Interviewer: The target is a YpoC family protein from Robertmurraya: MRKNDIQNGFLEWKTIEGRLGELIRIREKQETALLMDKGLSLFYKQLLLVNNMEPNLENKALKELKIKPINVEERLSFIQGRQGSFHSFKQLVELFKELEKQYAKKASLEKF

The starting binder is a nanobody, numbered sequentially along its chain: DVQLVESGGGLVQPGGSLRLSCAASGFFLEFSAMGWFRQAPGKEREFIGAIEGKSGSTFYAISEKGRFTISRDNSKNTLYLQMNSLRPEDTAVYYCAKSSYERLRSVSDVSYWGQGTLVTVSS

This is the structural model for those sequences.
Amino acid sequence: MRKNDIQNGFLEWKTIEGRLGELIRIREKQETALLMDKGLSLFYKQLLLVNNMEPNLENKALKELKIKPINVEERLSFIQGRQGSFHSFKQLVELFKELEKQYAKKASLEKF
Amino acid sequence: DVQLVESGGGLVQPGGSLRLSCAASGFFLEFSAMGWFRQAPGKEREFIGAIEGKSGSTFYAISEKGRFTISRDNSKNTLYLQMNSLRPEDTAVYYCAKSSYERLRSVSDVSYWGQGTLVTVSS
């Protein structure tokens, strides 16, 4: 059940990613910033789920999470200061890719 | 989803103090431009002050100079407003706000609002 939630979250991100790409292409900064909030909220949820936490019941400092992209604190700070920018969008894309890779590695190792 | 839930409002005597809390969920508060507004009866929402994301730098409206302090606890994902030397004119509904932009200075910068908490300053 949790594996389905995590995989569904990564699929949901692909939908959001596509819409963000279109908004940035047409230089719609306000809607981009708002949709980036939805993307960041999804990343928050995915990060907690991948660390075996319940997003609605638990809150934990980012530095305490074991499974996370490298330098995630600095990268999130950059994004949330400039949510309407192309560079922030690209950074969020990379954060999701890195988290998905780490999740896949974790899932493979837990079978052995 | 982004949610902001204010608490800590109530009745307080003039000269008193009150601390308001804003519990955030669905995002990491420590990286967001966050702030406080208030709305007195029959008036428009008024900016009180804001805290910048990672740096934690604060900015206050000139009218609130020295009486109000904005702070946060990133481990609890919670924003605070400490109000001192309260006056009847401070009676209002107080709102927590989040911006999707780098800075929060006015109503037009706000992307998400809390439900508000009522503060009544009366003898």

Designer: None of these binders has been made or tested; all structures and binding effects are predictions.

Interviewer: Do the binder substitutions F27N and Y101S leave binding unchanged?

Designer: No, predicted binding drops sharply. In the starting design, F27 in the CDR1 loop grazes target Y44, and Y101 in CDR3 rests against target A33. With both rings replaced by small polar groups, the candidate has no reliable pose. Lost hydrophobic surface at either position could be responsible.

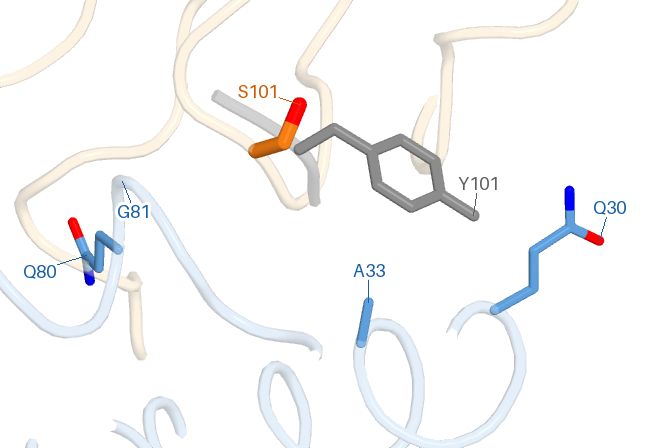
Y101S overlaid on the earlier pose, with the old side chain gray, the new one orange, and target Q30, A33, Q80 and G81 blue. Each close-up shows one of several predicted models, with close polar atoms joined by dashes; the discussion ignores those that don't recur across predictions.

Interviewer: How would you characterise the impact of F27W with F28N on the bound state?

Designer: The modelled bound state is greatly destabilised. Binder F28 sits against a hydrophobic patch of target Y44, L47, L62 and L76, which asparagine probably suits poorly. But the bulkier tryptophan next door may also interfere, and there is no dependable pose to consult.

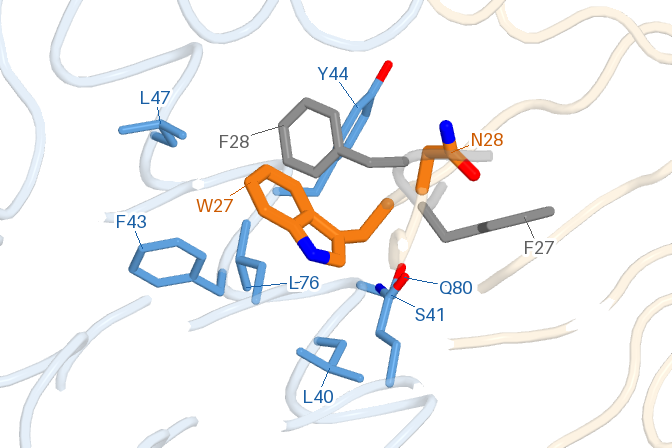
F28N and F27W on the earlier pose, near target Y44, L47 and L76.

Interviewer: Would one anticipate weaker binding from F27H with F31R?

Designer: Yes, far weaker binding is predicted, with no convincing placement. The ring of F31, in CDR1, lies against target L62, E73, L76, S77 and Q80. Arginine could in principle pair with that glutamate, but it seems a poor replacement beside the leucines. The histidine's share is unknown.

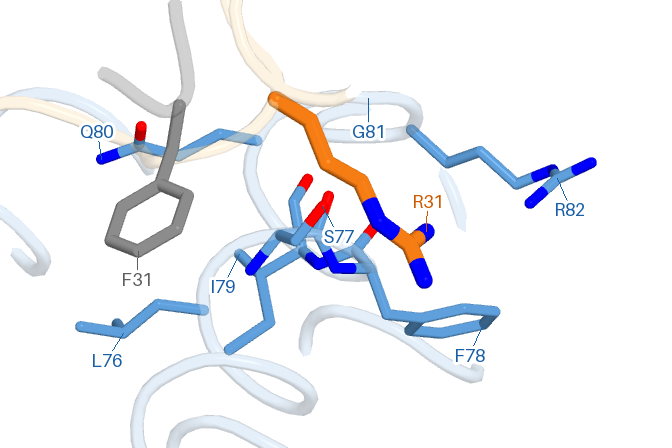
F31R on the earlier pose, near target L76, S77 and Q80.

Interviewer: Does F31K alone strengthen the binder's hold?

Designer: No, computed binding gets much weaker, and the pose becomes uncertain. This candidate isolates binder position 31. I infer that a flexible, charged chain cannot replace the ring's packing against the target helix, even with target E73 nearby.

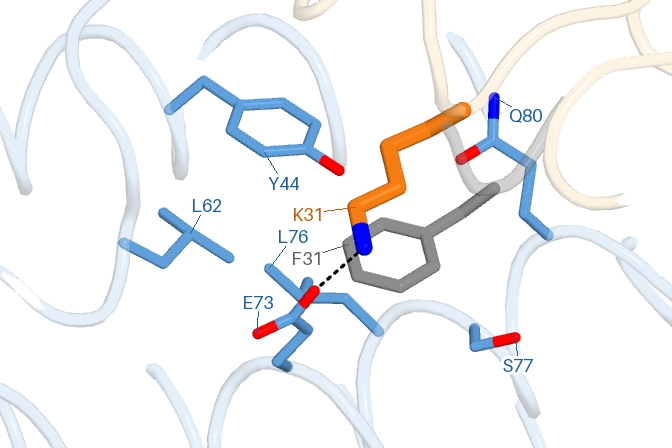
F31K with target L62, E73, L76, S77 and Q80.

Interviewer: Could you help me understand how G26M with F27W affects recognition of the target?

Designer: Predicted recognition suffers badly, leaving no trustworthy pose. The backbone of binder G26 hydrogen-bonds to target S41. Glycine allows bends that methionine resists, so CDR1 may lose its shape. However, both candidates containing F27W fare poorly, so the tryptophan is also a suspect.

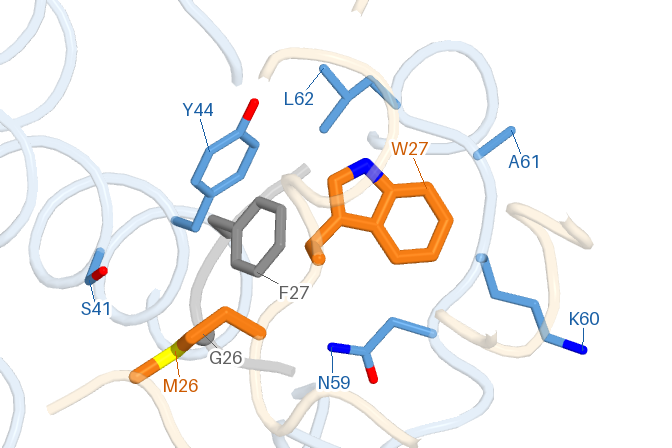
F27W and G26M with target S41, Y44, N59 and L62.

Interviewer: Quick sanity check on F27Y with E102T: gain, loss, or wash?

Designer: A predicted loss, so the starting design stays. Tyrosine adds a hydroxyl to the ring near target Y44, while threonine shortens and neutralises the CDR3 side chain touching target G81. The new placement is too uncertain to say which matters.

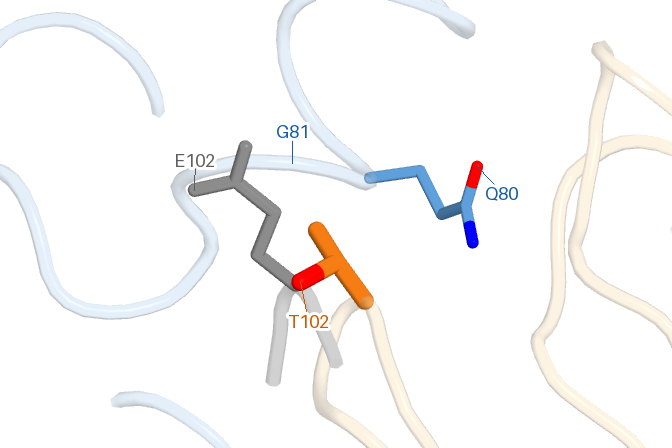
E102T with target Q80 and G81.

Interviewer: Do F28V and S111T leave binding unchanged?

Designer: No, predicted binding rises greatly, making this the best design so far. The smaller V28 gives up much of the hydrophobic patch but still meets target Y44, and its backbone hydrogen-bonds to target Q80. T111 in CDR3, like the serine, only brushes target L34 and D37.

Elsewhere, binder K98 and S100 gain hydrogen bonds to target Q83, and framework V2 meets target D37. Binder G26, N77 and S100 lose their respective links to target S41, N59 and A33. Valine may let the binder settle differently, though neither substitution is isolated. Both carry forward.

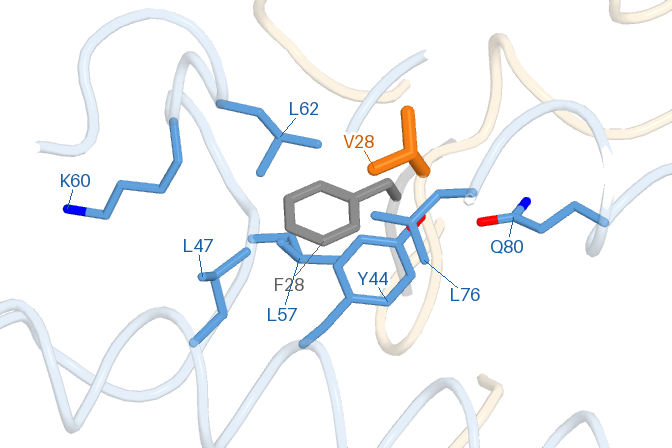
F28V with target Y44, L47, L62, L76 and Q80.

Interviewer: What impact do F31Y and E102D have on that bound state?

Designer: It is predicted to be stabilised, and both join the best design so far. Binder Y31 keeps the ring against target E73, L76, S77 and Q80 and adds a hydrogen bond to that glutamate. The shorter D102 retains a backbone hydrogen bond with target G81 but loses the salt bridge that binder E102 makes to target R82. The new hydroxyl is a plausible benefit, but the credit belongs to the pair.

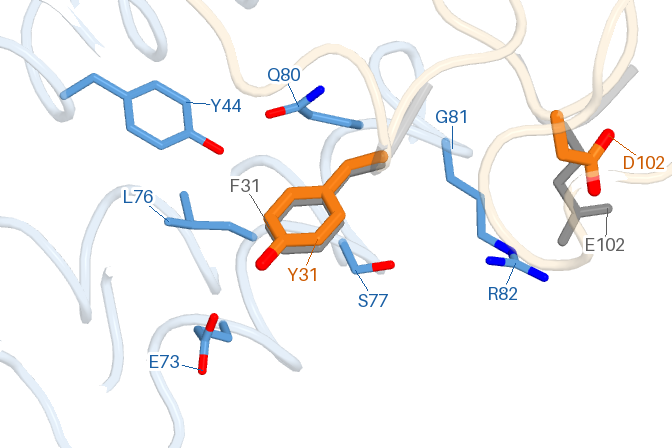
F31Y and E102D with target E73, L76, S77, G81 and R82.

Interviewer: Would one expect G26A with Y31H to bind less well than the best design so far?

Designer: Yes, much weaker binding is expected, without a settled pose. Histidine is smaller and more polar than tyrosine and may cover target L76 and its neighbours poorly. Binder G26 now only skims the target around S41 and Y44, but alanine could still strain the loop.

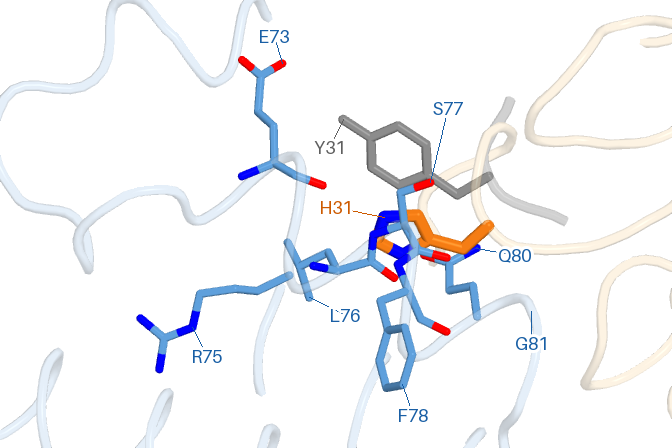
Y31H on the earlier pose, near target E73, L76, S77 and Q80.

Interviewer: Do Y31S and S100Q strengthen the hold on the target?

Designer: No, modelled binding weakens greatly, and no clear pose emerges. Serine keeps a hydroxyl at binder position 31 but lacks the ring's surface and reach. In CDR3, S100 hydrogen-bonds to target D37 and Q83, and the longer glutamine may crowd that close approach.

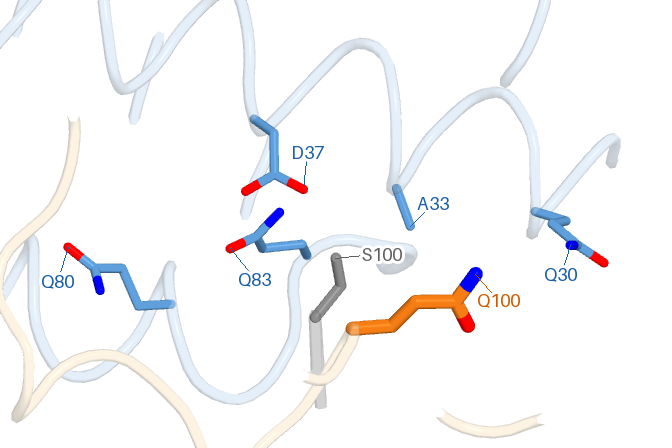
S100Q on the earlier pose, near target A33, D37 and Q83.

Interviewer: I wonder how Y31L by itself affects recognition.

Designer: Recognition suffers severely in the prediction, with no credible placement. Leucine is hydrophobic, but branched rather than flat. Since phenylalanine serves here without a hydroxyl, losing the bond to target E73 is unlikely to be the whole explanation. This stretch of helix seems to favor a broad aromatic face.

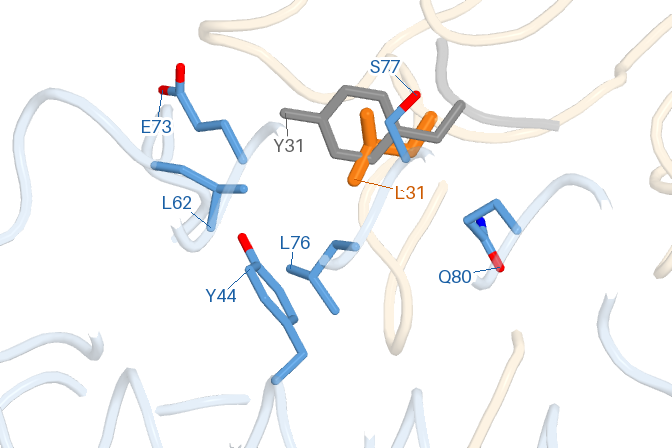
Y31L with target E73, L76, S77 and Q80.

Interviewer: S100Y with T111H: gain, loss, or wash?

Designer: A computed loss, and the binder adopts a different pose. Its Y100 hydrogen-bonds to target D37 and Q83 and spreads over D37, L40, S41, Y44 and Q80. Binder position 111 moves from near target L34 and D37 to lie against Y44. The backbone-to-backbone bond with target Q83 disappears, so the added packing may come at the price of a better arrangement.

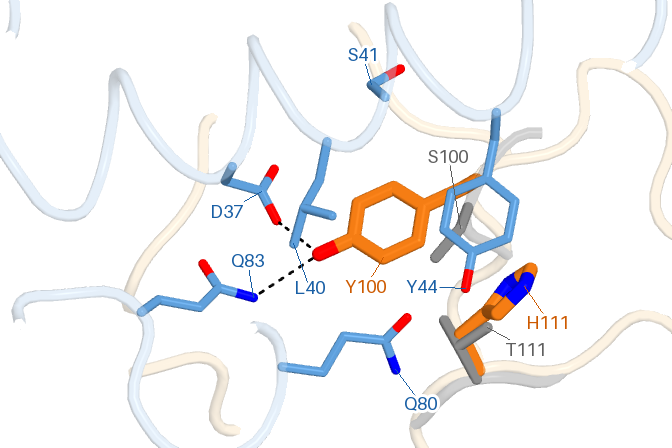
S100Y and T111H, with the old binder overlaid on the new pose, near target D37, Y44 and Q83.

Interviewer: Is binding unchanged by F27R with S99T?

Designer: No, predicted binding falls steeply, and the pose is unresolved. Binder F27 lightly touches target Y44, L57 and Q80, while S99 in CDR3 just reaches that glutamine. Such faint contacts don't explain the drop. Added charge or threonine's branching might disturb the loops.

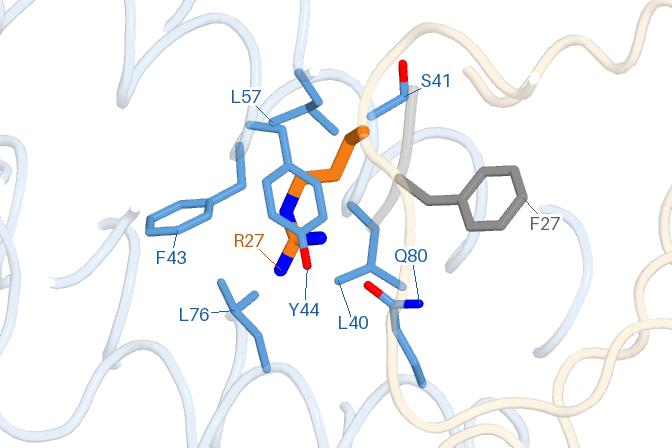
F27R on the earlier pose, near target Y44, L57 and Q80.

Interviewer: How would you characterise the bound state with Y101W and T111E?

Designer: Strongly destabilised, by prediction, with no firm placement. Binder Y101 sits loosely by target K29, A33 and the stretch around G81, where tryptophan may be too large. Glutamate at binder position 111 brings negative charge near target D37, so repulsion is another possibility.

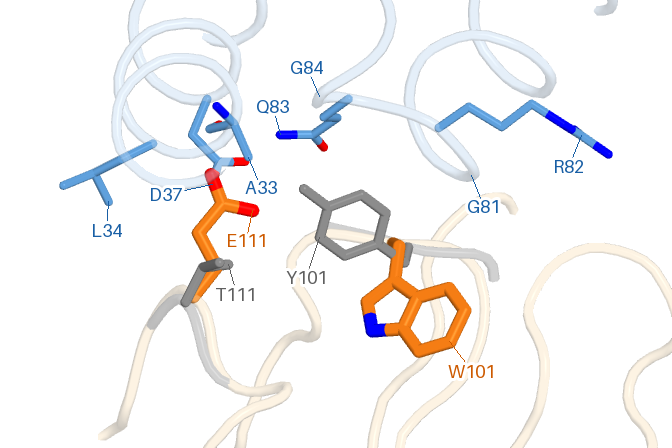
Y101W and T111E on the earlier pose, near target A33, L34, D37 and G81.

Interviewer: Would one anticipate weaker binding with S100D and D102Y?

Designer: Yes, it is predicted to be far weaker. Aspartate would replace the serine's hydrogen bond to target D37 with neighbouring like charges. Binder D102 holds target G81 through its backbone, which a bulky tyrosine might displace. Without a reliable pose, both remain inferences.

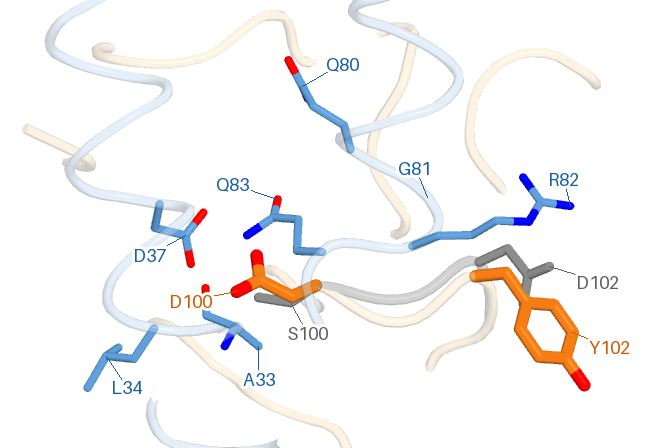
D102Y and S100D on the earlier pose, near target D37, G81, R82 and Q83.

Interviewer: Does S100G strengthen the binder's hold?

Designer: Yes, it strengthens predicted binding and becomes part of the best design so far. G100 gives up serine's side-chain contacts with target D37 and Q83 but keeps the backbone bond to Q83. Binder F27, K98 and T111 gain packing against target Y44, D37 and A33, respectively. Meanwhile, binder Y31 loses its hydrogen bond to target E73, and binder V28 and Y112 ease away from target L57 and D37.

Removing the side chain may let the loop seat more comfortably. That fits the losses with glutamine, tyrosine and aspartate here, although each comes with another substitution.

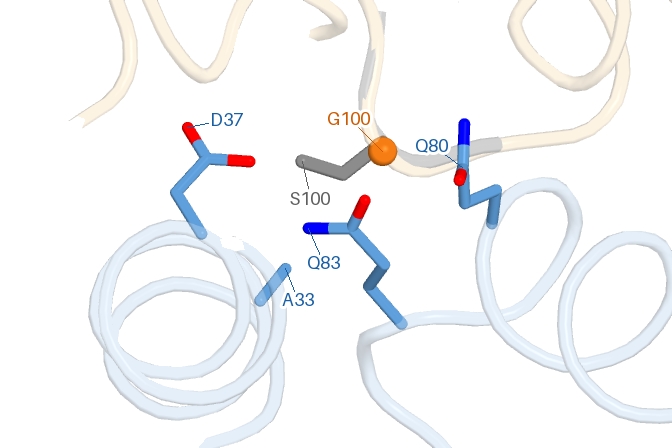
S100G with target A33, D37, Q80 and Q83.

Interviewer: Help me understand what F27Q with K98Y does to recognition.

Designer: Predicted recognition suffers greatly, and the binder cannot be placed with confidence. K98 in CDR3 forms a salt bridge with target D37 and hydrogen-bonds to target Q83. Tyrosine cannot supply that charge, while F27Q removes a ring from target Y44. Either loss could be costly.

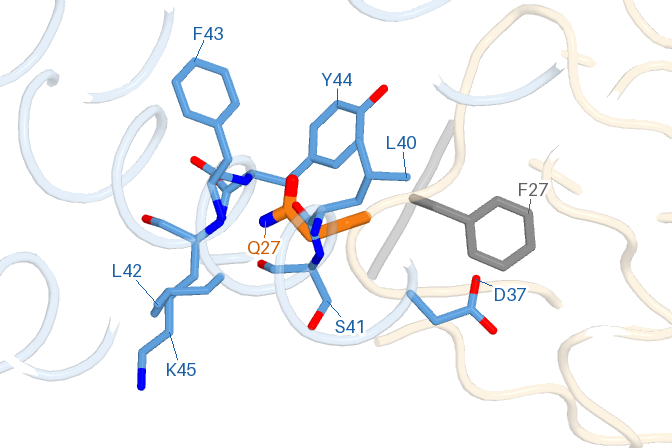
F27Q on the earlier pose, near target L40, S41 and Y44.

Interviewer: Quick check on Y112W: gain, loss, or wash?

Designer: A predicted wash. Y112, at the end of CDR3, hardly reaches target D37, whereas the larger tryptophan rests against it. An aromatic ring against an acidic residue may offer little, and the substitution is not carried forward.

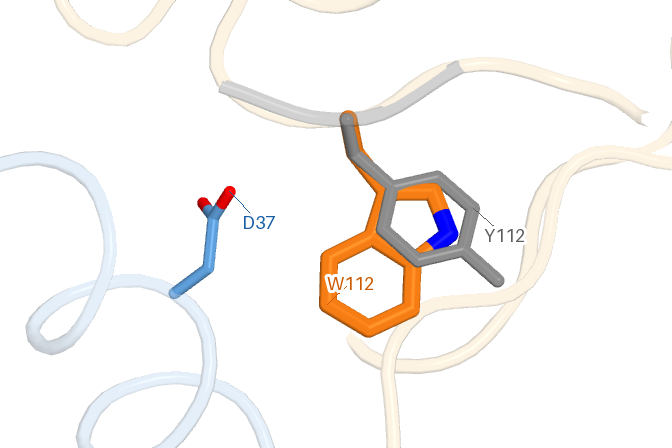
Y112W with target D37.

Interviewer: Which design comes out best overall?

Designer: The one with F28V, F31Y, S100G, E102D and S111T, which has a confidently modelled interface and is predicted to bind far better than the start: DVQLVESGGGLVQPGGSLRLSCAASGFVLEYSAMGWFRQAPGKEREFIGAIEGKSGSTFYAISEKGRFTISRDNSKNTLYLQMNSLRPEDTAVYYCAKSGYDRLRSVSDVTYWGQGTLVTVSS

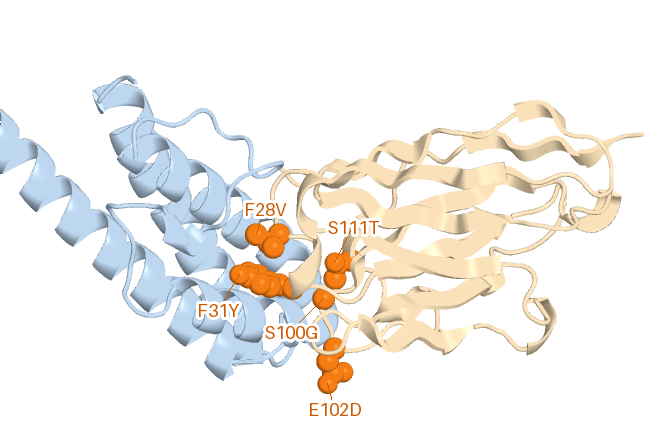
The whole final complex, with the target pale blue, the binder pale orange and side chains differing from the start as orange spheres.

Interviewer: What does this target want from a binder?

Designer: In CDR1, the predictions favor phenylalanine or tyrosine at 31, against target E73, L76, S77 and Q80. Binder F27 and a compact V28 cover target Y44, while binder S32 and the V28 backbone hydrogen-bond to target Q80.

In CDR3, they favor a positive K98 engaging target D37 and Q83, a minimal residue at 100, and backbone bonds from G100 and D102 to target Q83 and G81. Binder Y101 rests on target A33, and the small, neutral T111 meets target A33 and L34 and hydrogen-bonds to D37.

They argue most directly against lysine or leucine at binder position 31. On evidence from paired substitutions, they also discourage replacing binder G26, F27, K98 or Y101, adding bulk at 100, or putting acidic side chains near target D37.